Fitting a minibinder to a DUF5063 protein

How can a small protein cover exposed aromatic rings while satisfying the charges around them? That was the problem posed by a DUF5063 domain-containing protein from Sporolactobacillus, whose site combined helical tryptophan and phenylalanine side chains, charges of both signs and an acidic loop. The 89-residue minibinder faced it with beta strands. All structures and outcomes here came from computation, with none measured by experiment.

Target sequence: MEDKANSFYKTAETFCNFVDLLEEYNSDSVYEELLKKLLSIYREGLYLPQVDSDTDIKYPESREISCPKINIMKYDTYWEVFNSYHFKKPIQGSLIDDIKNIYMELKKGEYYYQLQQFSEAIWQWKFGFETHWGLHAIEAIRALHSLIFIELYLKDEM

Starting binder, the initial lead: SDDDKVSLRINGDKSVTIQLGNDEKDVDLSENVVVDLETDSEKAIKELTELSKEKLEDKVKSIRVFVGKKGKKRFKVRVIIDVDDDDED

Structure prediction before any mutation:
Amino acid sequence: MEDKANSFYKTAETFCNFVDLLEEYNSDSVYEELLKKLLSIYREGLYLPQVDSDTDIKYPESREISCPKINIMKYDTYWEVFNSYHFKKPIQGSLIDDIKNIYMELKKGEYYYQLQQFSEAIWQWKFGFETHWGLHAIEAIRALHSLIFIELYLKDEM
Amino acid sequence: SDDDKVSLRINGDKSVTIQLGNDEKDVDLSENVVVDLETDSEKAIKELTELSKEKLEDKVKSIRVFVGKKGKKRFKVRVIIDVDDDDED
């Protein structure tokens, strides 16, 4: 379990360190870098094993996890599909919301990782991937592809 | 008994209260909400899941219930409440 936890942690740390820098971003290159980081963490989420974990250590729900300010310039909101297997009208997504939710879920597993509770860290990351942050990641990936290769391409017409 | 208590109450457009046995959460609906509860009762989980399928009110677009097994007899229950932002016309 430790080796698998270490592997995921390295990618999660890379993602969170990038998010910590987003406050100071002032270039459209942010979208491509974000896309690359999201692809990496999503891939690692898929490879997380299903594990048993039964720790008595509780996550302190009142613990303040400070997500930094997130600067994505001006292309924050997009349209997303609510449920891919049931027809409903589109809903509004947000890249800032996606990044914040991923960041917070990764930090929850990191809490257990830092306590050397490696099975619990993996359990938290995988459960979060399947139920919450994985969807945020894949929706953001789709939105960023459209932004970079379609919307910004079309606006650059000269 | 308290082990069998299950409720899911949407308090207008302001909050939701979820009770699952001895665990109870009351959370603000100002944004999409993720609620984590614990139980050892599969019956309570089934009842909560059925409640989540009932007719949704005004601002609530969906309620999704996920269950993760924690060791032999404990369950983490995650309830995700998606709210509609109706401030547009």
């Amino acid at each position: 379990m430790e080796d698998k936890a270490n592997s995921f942690y390295k990618t999660a740390e890379t993602f969170c360190n990038f998010v910590d820098l987003l406050e100071e971003y002032n270039s459209d290159s942010v979208y491509e870098e974000l896309l690359k980081k999201l692809l990496s963490i999503y891939r690692e989420g898929l490879y997380l094993p299903q594990v048993d974990s039964d720790t008595d250590i509780k996550y302190p729900e009142s613990r303040e996890i400070s997500c930094p300010k997130i600067n994505i310039m001006k292309y924050d909101t997009y349209w997303e599909v609510f449920n891919s297997y049931h027809f409903k009208k589109p809903i509004q997504g947000s890249l800032i919301d996606d990044i914040k939710n991923i960041y917070m879920e990764l930090k929850k597993g990191e809490y257990y990782y830092q306590l050397q509770q490696f099975s619990e860290a993996i359990w938290q990351w995988k459960f979060g991937f399947e139920t919450h942050w994985g969807l945020h990641a894949i929706e953001a990936i789709r939105a960023l592809h459209s932004l970079i290769f379609i919307e910004l391409y079309l606006k650059d017409e000269m | 008994s308290d082990d069998d208590k299950v409720s899911l109450r949407i308090n207008g457009d302001k909050s939701v209260t979820i009770q699952l046995g001895n665990d109870e959460k009351d959370v603000d609906l100002s944004e999409n909400v993720v609620v984590d509860l614990e139980t050892d009762s599969e019956k309570a989980i089934k009842e909560l899941t059925e409640l989540s399928k009932e007719k949704l009110e005004d601002k609530v677009k969906s309620i999704r219930v996920f269950v993760g097994k924690k060791g032999k007899k404990r369950f983490k229950v995650r309830v995700i409440i998606d709210v509609d932002d109706d401030d547009e016309d």

Round 1 changed the binder's Phe66→Lys and Arg74→Lys. Phe66 had rested on the target's Phe127 and Thr131, while Arg74 had bonded to its Asp54 side chain and Thr55 backbone. The binder ended up with far worse predicted binding, and no reliable pose emerged. Replacing a packed ring with a charged chain seemed the harsher change, though the two were not separated.

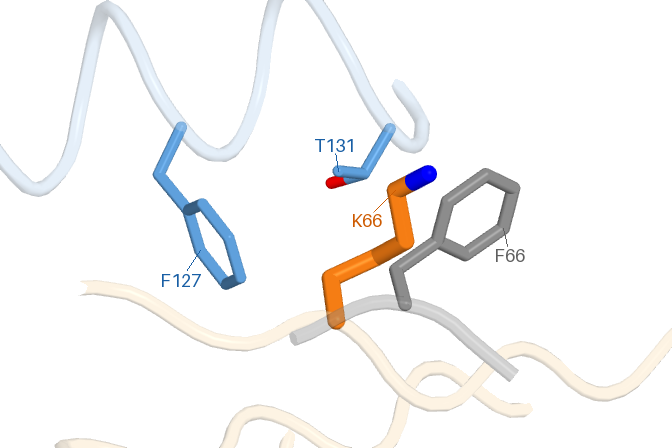
Phe66→Lys near target Phe127 and Thr131, with the old side chain gray, the new one orange and target residues blue. Throughout, dashed lines are the polar contacts of just the one model drawn; some don't hold up in repeat predictions, and the text doesn't count them.

Round 2 tried Gly71→Ile and Lys76→Trp. Gly71 had shared a backbone hydrogen bond with target Ser53. Lys76 had lain against target Trp123 and Phe127 and hydrogen-bonded to Gln124, close to the like charge of Lys108. Next to the current lead, this variant was predicted to bind about equally well. Ile71 leaned on target Asp54 and Trp76 packed well, but the hydrogen bonds to Ser53, Thr55 and Gln124 disappeared, perhaps offsetting the removal of repulsion.

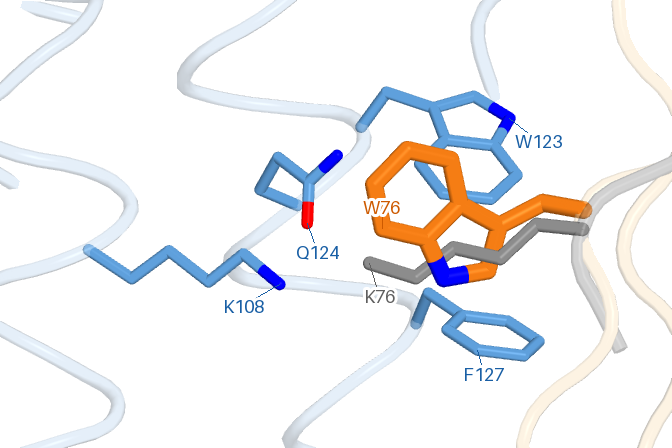
Lys76→Trp among target Lys108, Trp123, Gln124 and Phe127.

Round 3 brought Arg64→Gln and Gly68→Gln. Arg64 had grazed target Leu135, and Gly68 had grazed Trp123 and Phe127. Once these changes were made, the modelled interaction was badly undermined. Gln64 brushed target Phe82, while Gln68 pressed on both rings and bonded to target Gln50. However, binder Lys69 and Lys76 lost their hydrogen bonds, suggesting that a side chain at 68 crowded its neighbours.

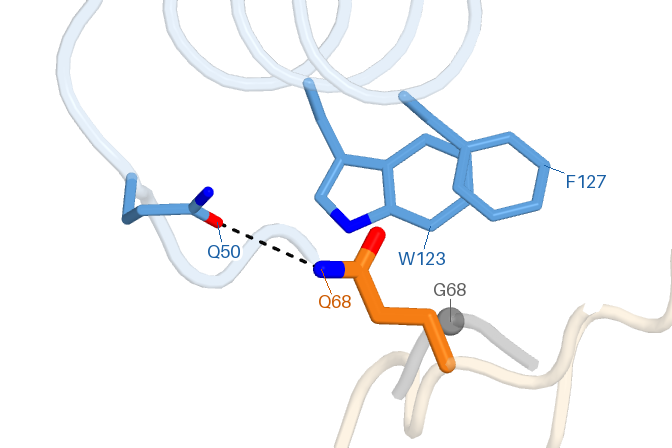
Gly68→Gln beside target Gln50, Trp123 and Phe127.

Round 4 paired Lys76→Gln, at the position near target Lys108, with Asp86→Ser, in a binder loop without steady target contact. Predicted affinity improved, and this became the current lead. Gln76 kept the ring packing and the bond to target Gln124 while shedding the positive charge, the likeliest explanation since Ser86 stayed uninvolved. Binder Lys25 also reached target Glu61, and the backbone bond to Ser53 passed from binder Gly71 to Lys70.

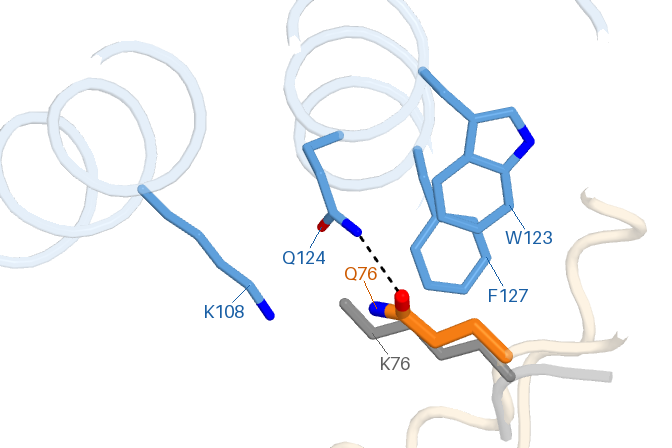
Lys76→Gln with target Lys108, Trp123, Gln124 and Phe127.

Round 5 made Asp36→Glu and Lys69→Arg. Asp36 had formed a salt bridge with target Lys108, and the backbone of Lys69 had bonded to target Trp123. The pair probably impaired binding severely, according to the prediction. Both contacts survived, but the longer Glu36 approached target Glu105, a plausible source of repulsion. The binder also lost its links to Ser53, Glu61 and Gln124.

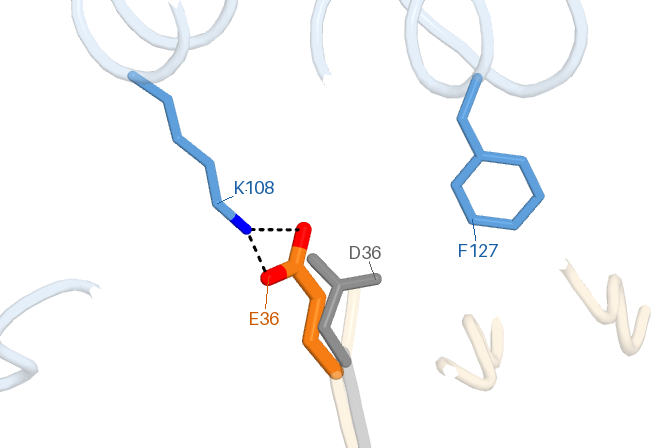
Asp36→Glu near target Lys108 and Phe127.

Round 6 combined Phe66→Trp, over target Phe127 and Thr131, with Arg78→Glu. Arg78 had packed on Phe127, bonded to Thr131 and formed a salt bridge with target Glu105, despite nearby Lys108. Against the current lead, the computed verdict was far worse, with no dependable pose. An acid facing Glu105 or an oversized ring at 66 could each have been responsible.

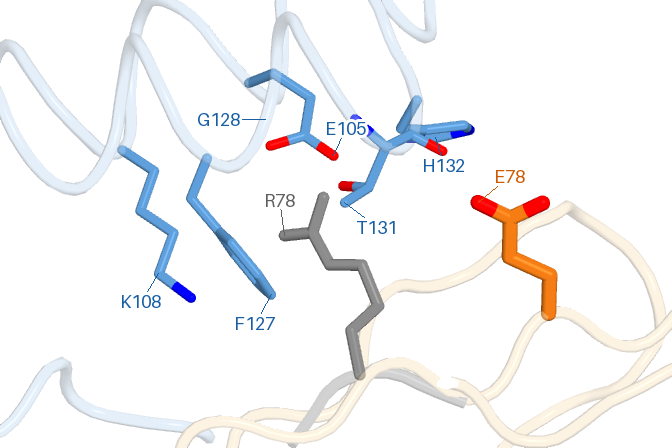
Arg78→Glu laid onto the earlier design's pose, with target Glu105, Lys108, Phe127, Thr131 and His132.

Round 7 introduced Lys61→Tyr and Gln76→Met. Binder Lys61 had only skimmed target Ile91, whereas Gln76 had joined ring packing to a hydrogen bond with target Gln124. For this pair, predicted binding came out much weaker. Tyr61 found no steady partner, and the pose shifted. Met76 still covered the rings but lost the hydrogen bond, which may have helped hold the strand in place.

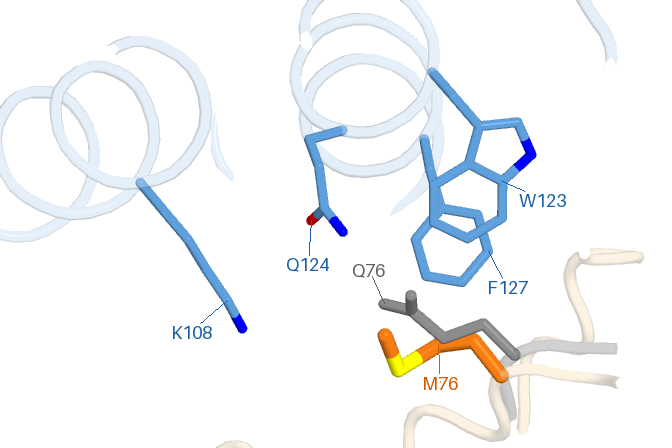
Gln76→Met facing target Lys108, Trp123, Gln124 and Phe127.

Round 8 put Lys69→Gly together with Gln76→Met, altering the residues bonded to target Trp123 and Gln124, respectively. Beside the current lead, the variant was expected to bind far worse. Both bonds vanished, as did binder Arg74's salt bridge with target Asp54. Glycine may have loosened the strand, and methionine again offered packing without a polar group.

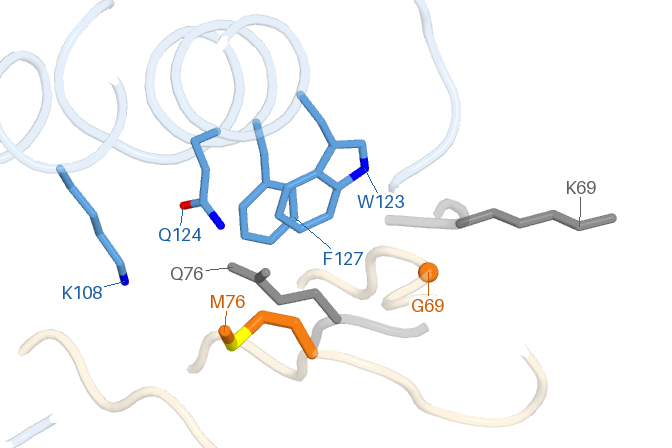
Gln76→Met and Lys69→Gly, with target Lys108, Trp123, Gln124 and Phe127.

Round 9 tested Lys25→Arg and Gln76→Arg. Lys25 had touched target Glu61, and Gln76 had sat against Trp123, Gln124 and Phe127. With these in place, the predicted interaction was weakened. Arg25 formed a salt bridge with Glu61, while Arg76 left Gln124 and Phe127 for target Glu120 and Ser53. Binder Lys70 lost its hold on Ser53, Glu120 and Trp123, so Arg76 apparently took over partners that were already occupied.

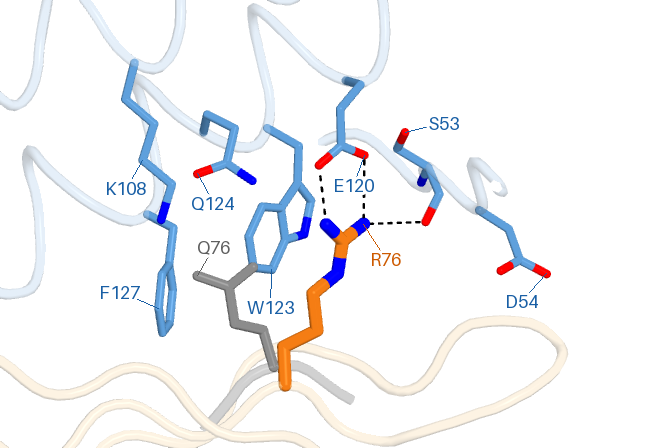
Gln76→Arg amid target Ser53, Lys108, Glu120, Trp123, Gln124 and Phe127.

Round 10 changed Val34→Thr and Arg74→Glu. Val34 had packed against target His132, and Arg74 had gripped Asp54 and Thr55 in the acidic loop. Computed affinity was sharply reduced. Thr34 hardly reached His132, and Glu74 had no steady contact, as one would expect of an acid facing aspartates. Either loss could have contributed.

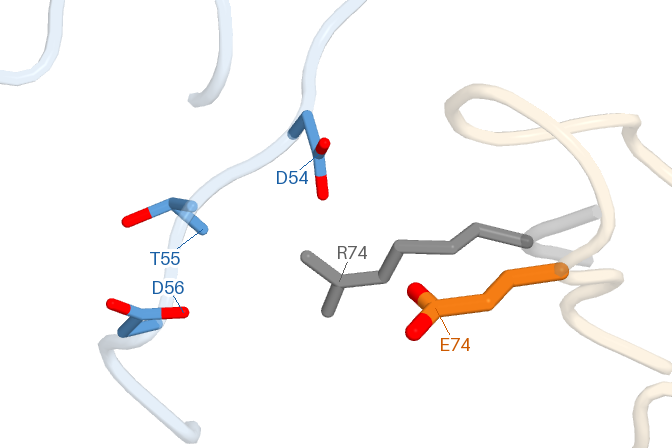
Arg74→Glu by target Asp54, Thr55 and Asp56.

Round 11 tried Lys69→Ile and Arg74→Lys, at the binder's links to target Trp123 and the acidic loop. These probably made little difference to predicted binding. Ile69 kept the backbone bond, and Lys74 held both Asp54 and Thr55. A positive charge seemed sufficient at 74, which pointed to Phe66→Lys as the trouble in round 1.

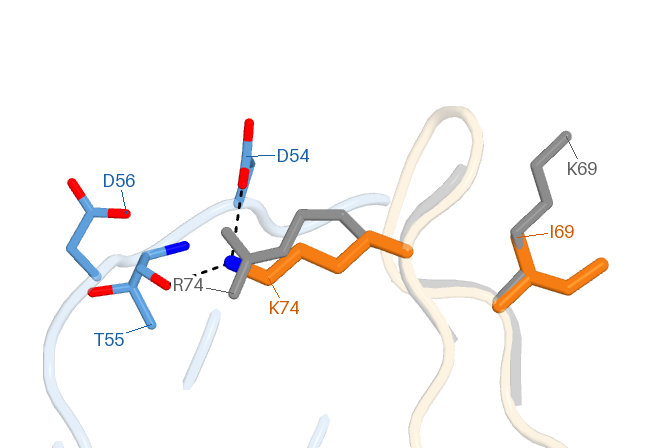
Arg74→Lys and Lys69→Ile, with target Asp54, Thr55 and Asp56.

Round 12 made Gly71→Ser and Phe75→Tyr. Gly71 had by then only brushed target Ser53, and Phe75 had no steady target contact. The computed comparison favored the variant, which became the current lead. Ser71 lightly touched Ser53 and Asp54, and Tyr75 stayed out of the interface. These contacts did not explain the gain.

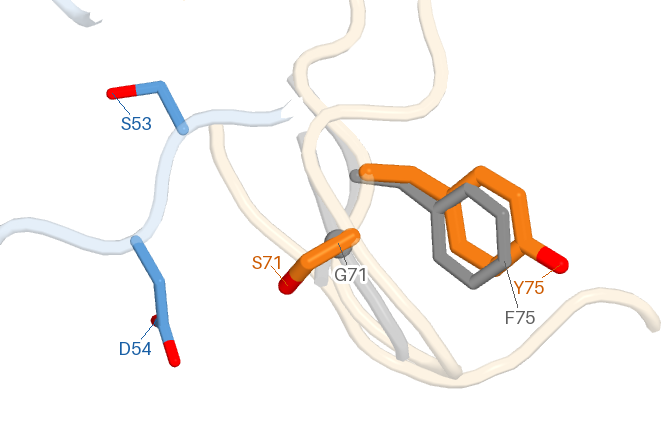
Gly71→Ser and Phe75→Tyr, with target Ser53 and Asp54.

Round 13 paired Lys69→Gln with Arg74→Lys. Lys69 still bonded to target Trp123, while Arg74 now bridged both Asp54 and Asp56 and bonded to Thr55. The binder ended up binding about as well as before in the prediction. Gln69 kept its backbone bond, and Lys74 gave up only Asp56, suggesting that this extra bridge was dispensable. Binder Lys61 also settled against target Phe82.

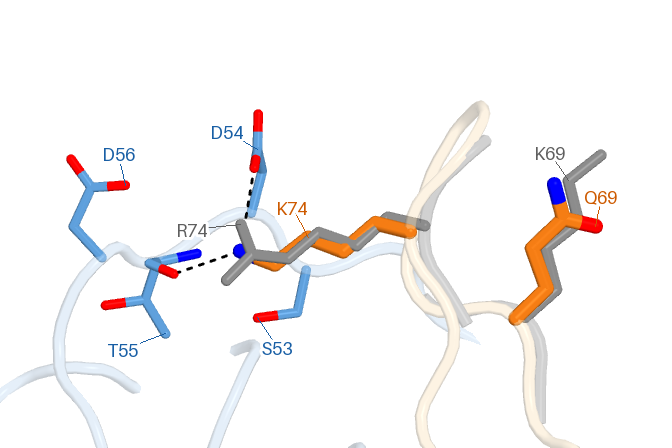
Arg74→Lys and Lys69→Gln, with target Ser53, Asp54, Thr55 and Asp56.

Round 14 brought Lys25→Arg and Val27→Ile. Lys25 had formed a salt bridge with target Glu61, while Val27 lacked a steady partner. Compared with the current lead, the variant was modelled as binding about equally well. Ile27 made no lasting contact and Arg25 scarcely met Glu61, so that bridge probably contributed little.

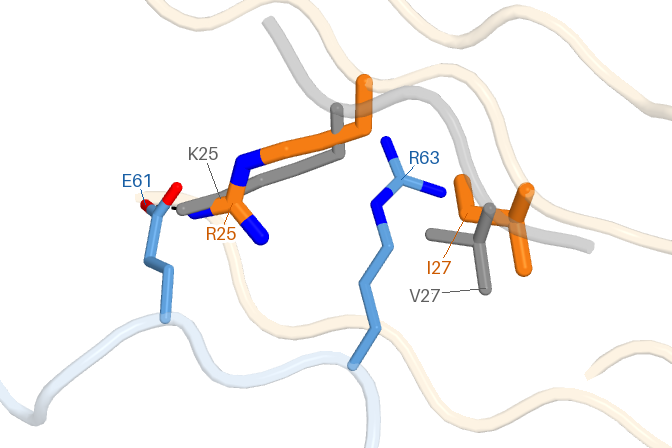
Lys25→Arg and Val27→Ile, with target Glu61 and Arg63.

Round 15 combined Asp28→Thr, at a position without steady target contact, with Gln76→Lys, at the binder's bond to target Gln124. After these changes, the computed interaction was weaker. Thr28 remained uninvolved, and binder Ser71 gained a bond to target Asp54. Lys76 preserved glutamine's contacts but restored the positive charge beside target Lys108, supporting repulsion as the explanation.

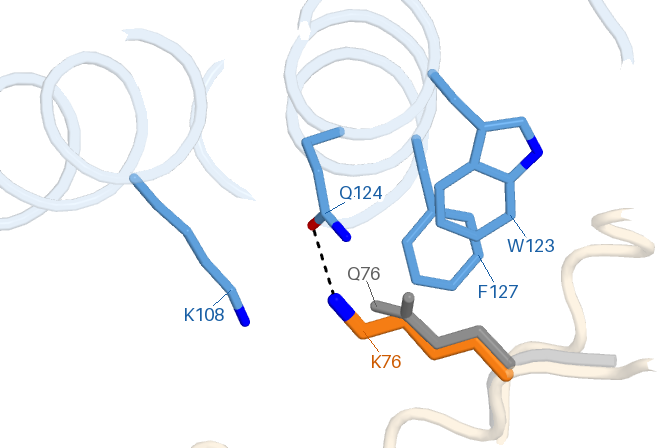
Gln76→Lys next to target Lys108, Trp123, Gln124 and Phe127.

Round 16 tested Gly68→Arg and Arg78→Asn. Gly68 had lain just within reach of target Trp123 and Phe127, and Arg78 had engaged Glu105, Phe127 and Thr131. Predicted affinity fell steeply, and no convincing pose was found. Arginine may have been too bulky at 68, while asparagine lacked the reach and charge to replace Arg78.

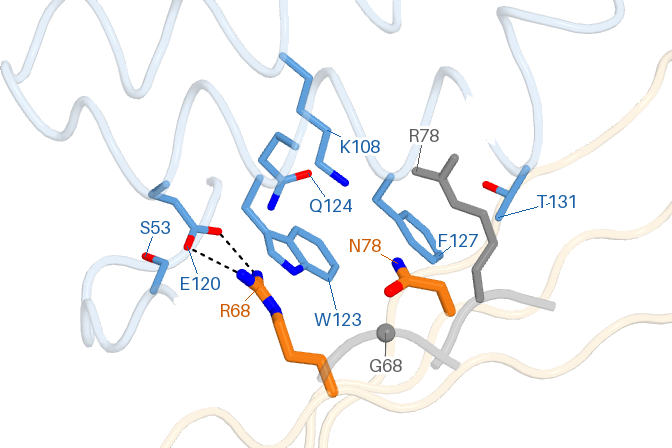
Arg78→Asn and Gly68→Arg, with target Lys108, Glu120, Trp123, Phe127 and Thr131.

Round 17 changed Asp28→Asn and Glu38→Asn. Asp28 had no steady partner, and Glu38 had only grazed target Lys58. The pair probably left binding about the same, the prediction indicated. Neither asparagine held the target, so these acids seemed peripheral. Elsewhere, binder Lys61 met target Phe82 and Ser71 bonded to Asp54.

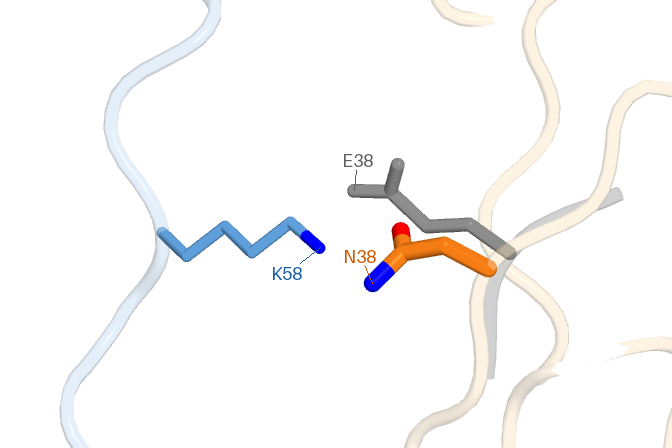
Glu38→Asn near target Lys58.

The best design was the lead from round 12, carrying Gly71→Ser, Phe75→Tyr, Lys76→Gln and Asp86→Ser. It had a confidently modelled interface and was predicted to bind far better than the start.

Final sequence: SDDDKVSLRINGDKSVTIQLGNDEKDVDLSENVVVDLETDSEKAIKELTELSKEKLEDKVKSIRVFVGKKSKKRYQVRVIIDVDDSDED

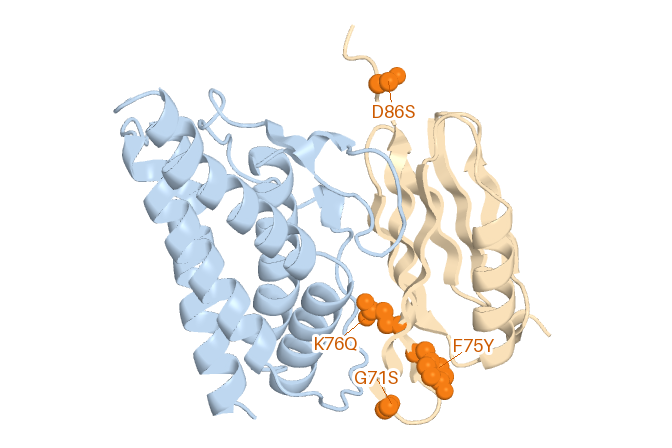
The final complex, with the target pale blue, the binder pale orange and side chains differing from the start as orange spheres.

What did this target want? Because changes came in pairs, the lessons remained inferences. The predictions favored covering target Trp123 and Phe127 with phenylalanine at binder position 66, glycine at 68 and a neutral, hydrogen-bonding glutamine at 76. They favored positive side chains facing the target's acids: Lys70 at Glu120, Arg78 at Glu105, and arginine or lysine at 74 for the Asp54 loop. The short binder Asp36 suited target Lys108. Binder Val34 and Ile80 covered target His132, and Ser62 and Asp82 rested on target Phe82. Position 69 bonded through its backbone and accepted lysine, isoleucine or glutamine, while Ser71 and Tyr75 helped as a pair for unclear reasons.

The predictions argued against positive charge or methionine at 76, acids at 74 or 78, large side chains at 68, lysine or tryptophan at 66, and probably glutamate at 36. Above all, they disfavored new contacts that came at the cost of existing hydrogen bonds and salt bridges.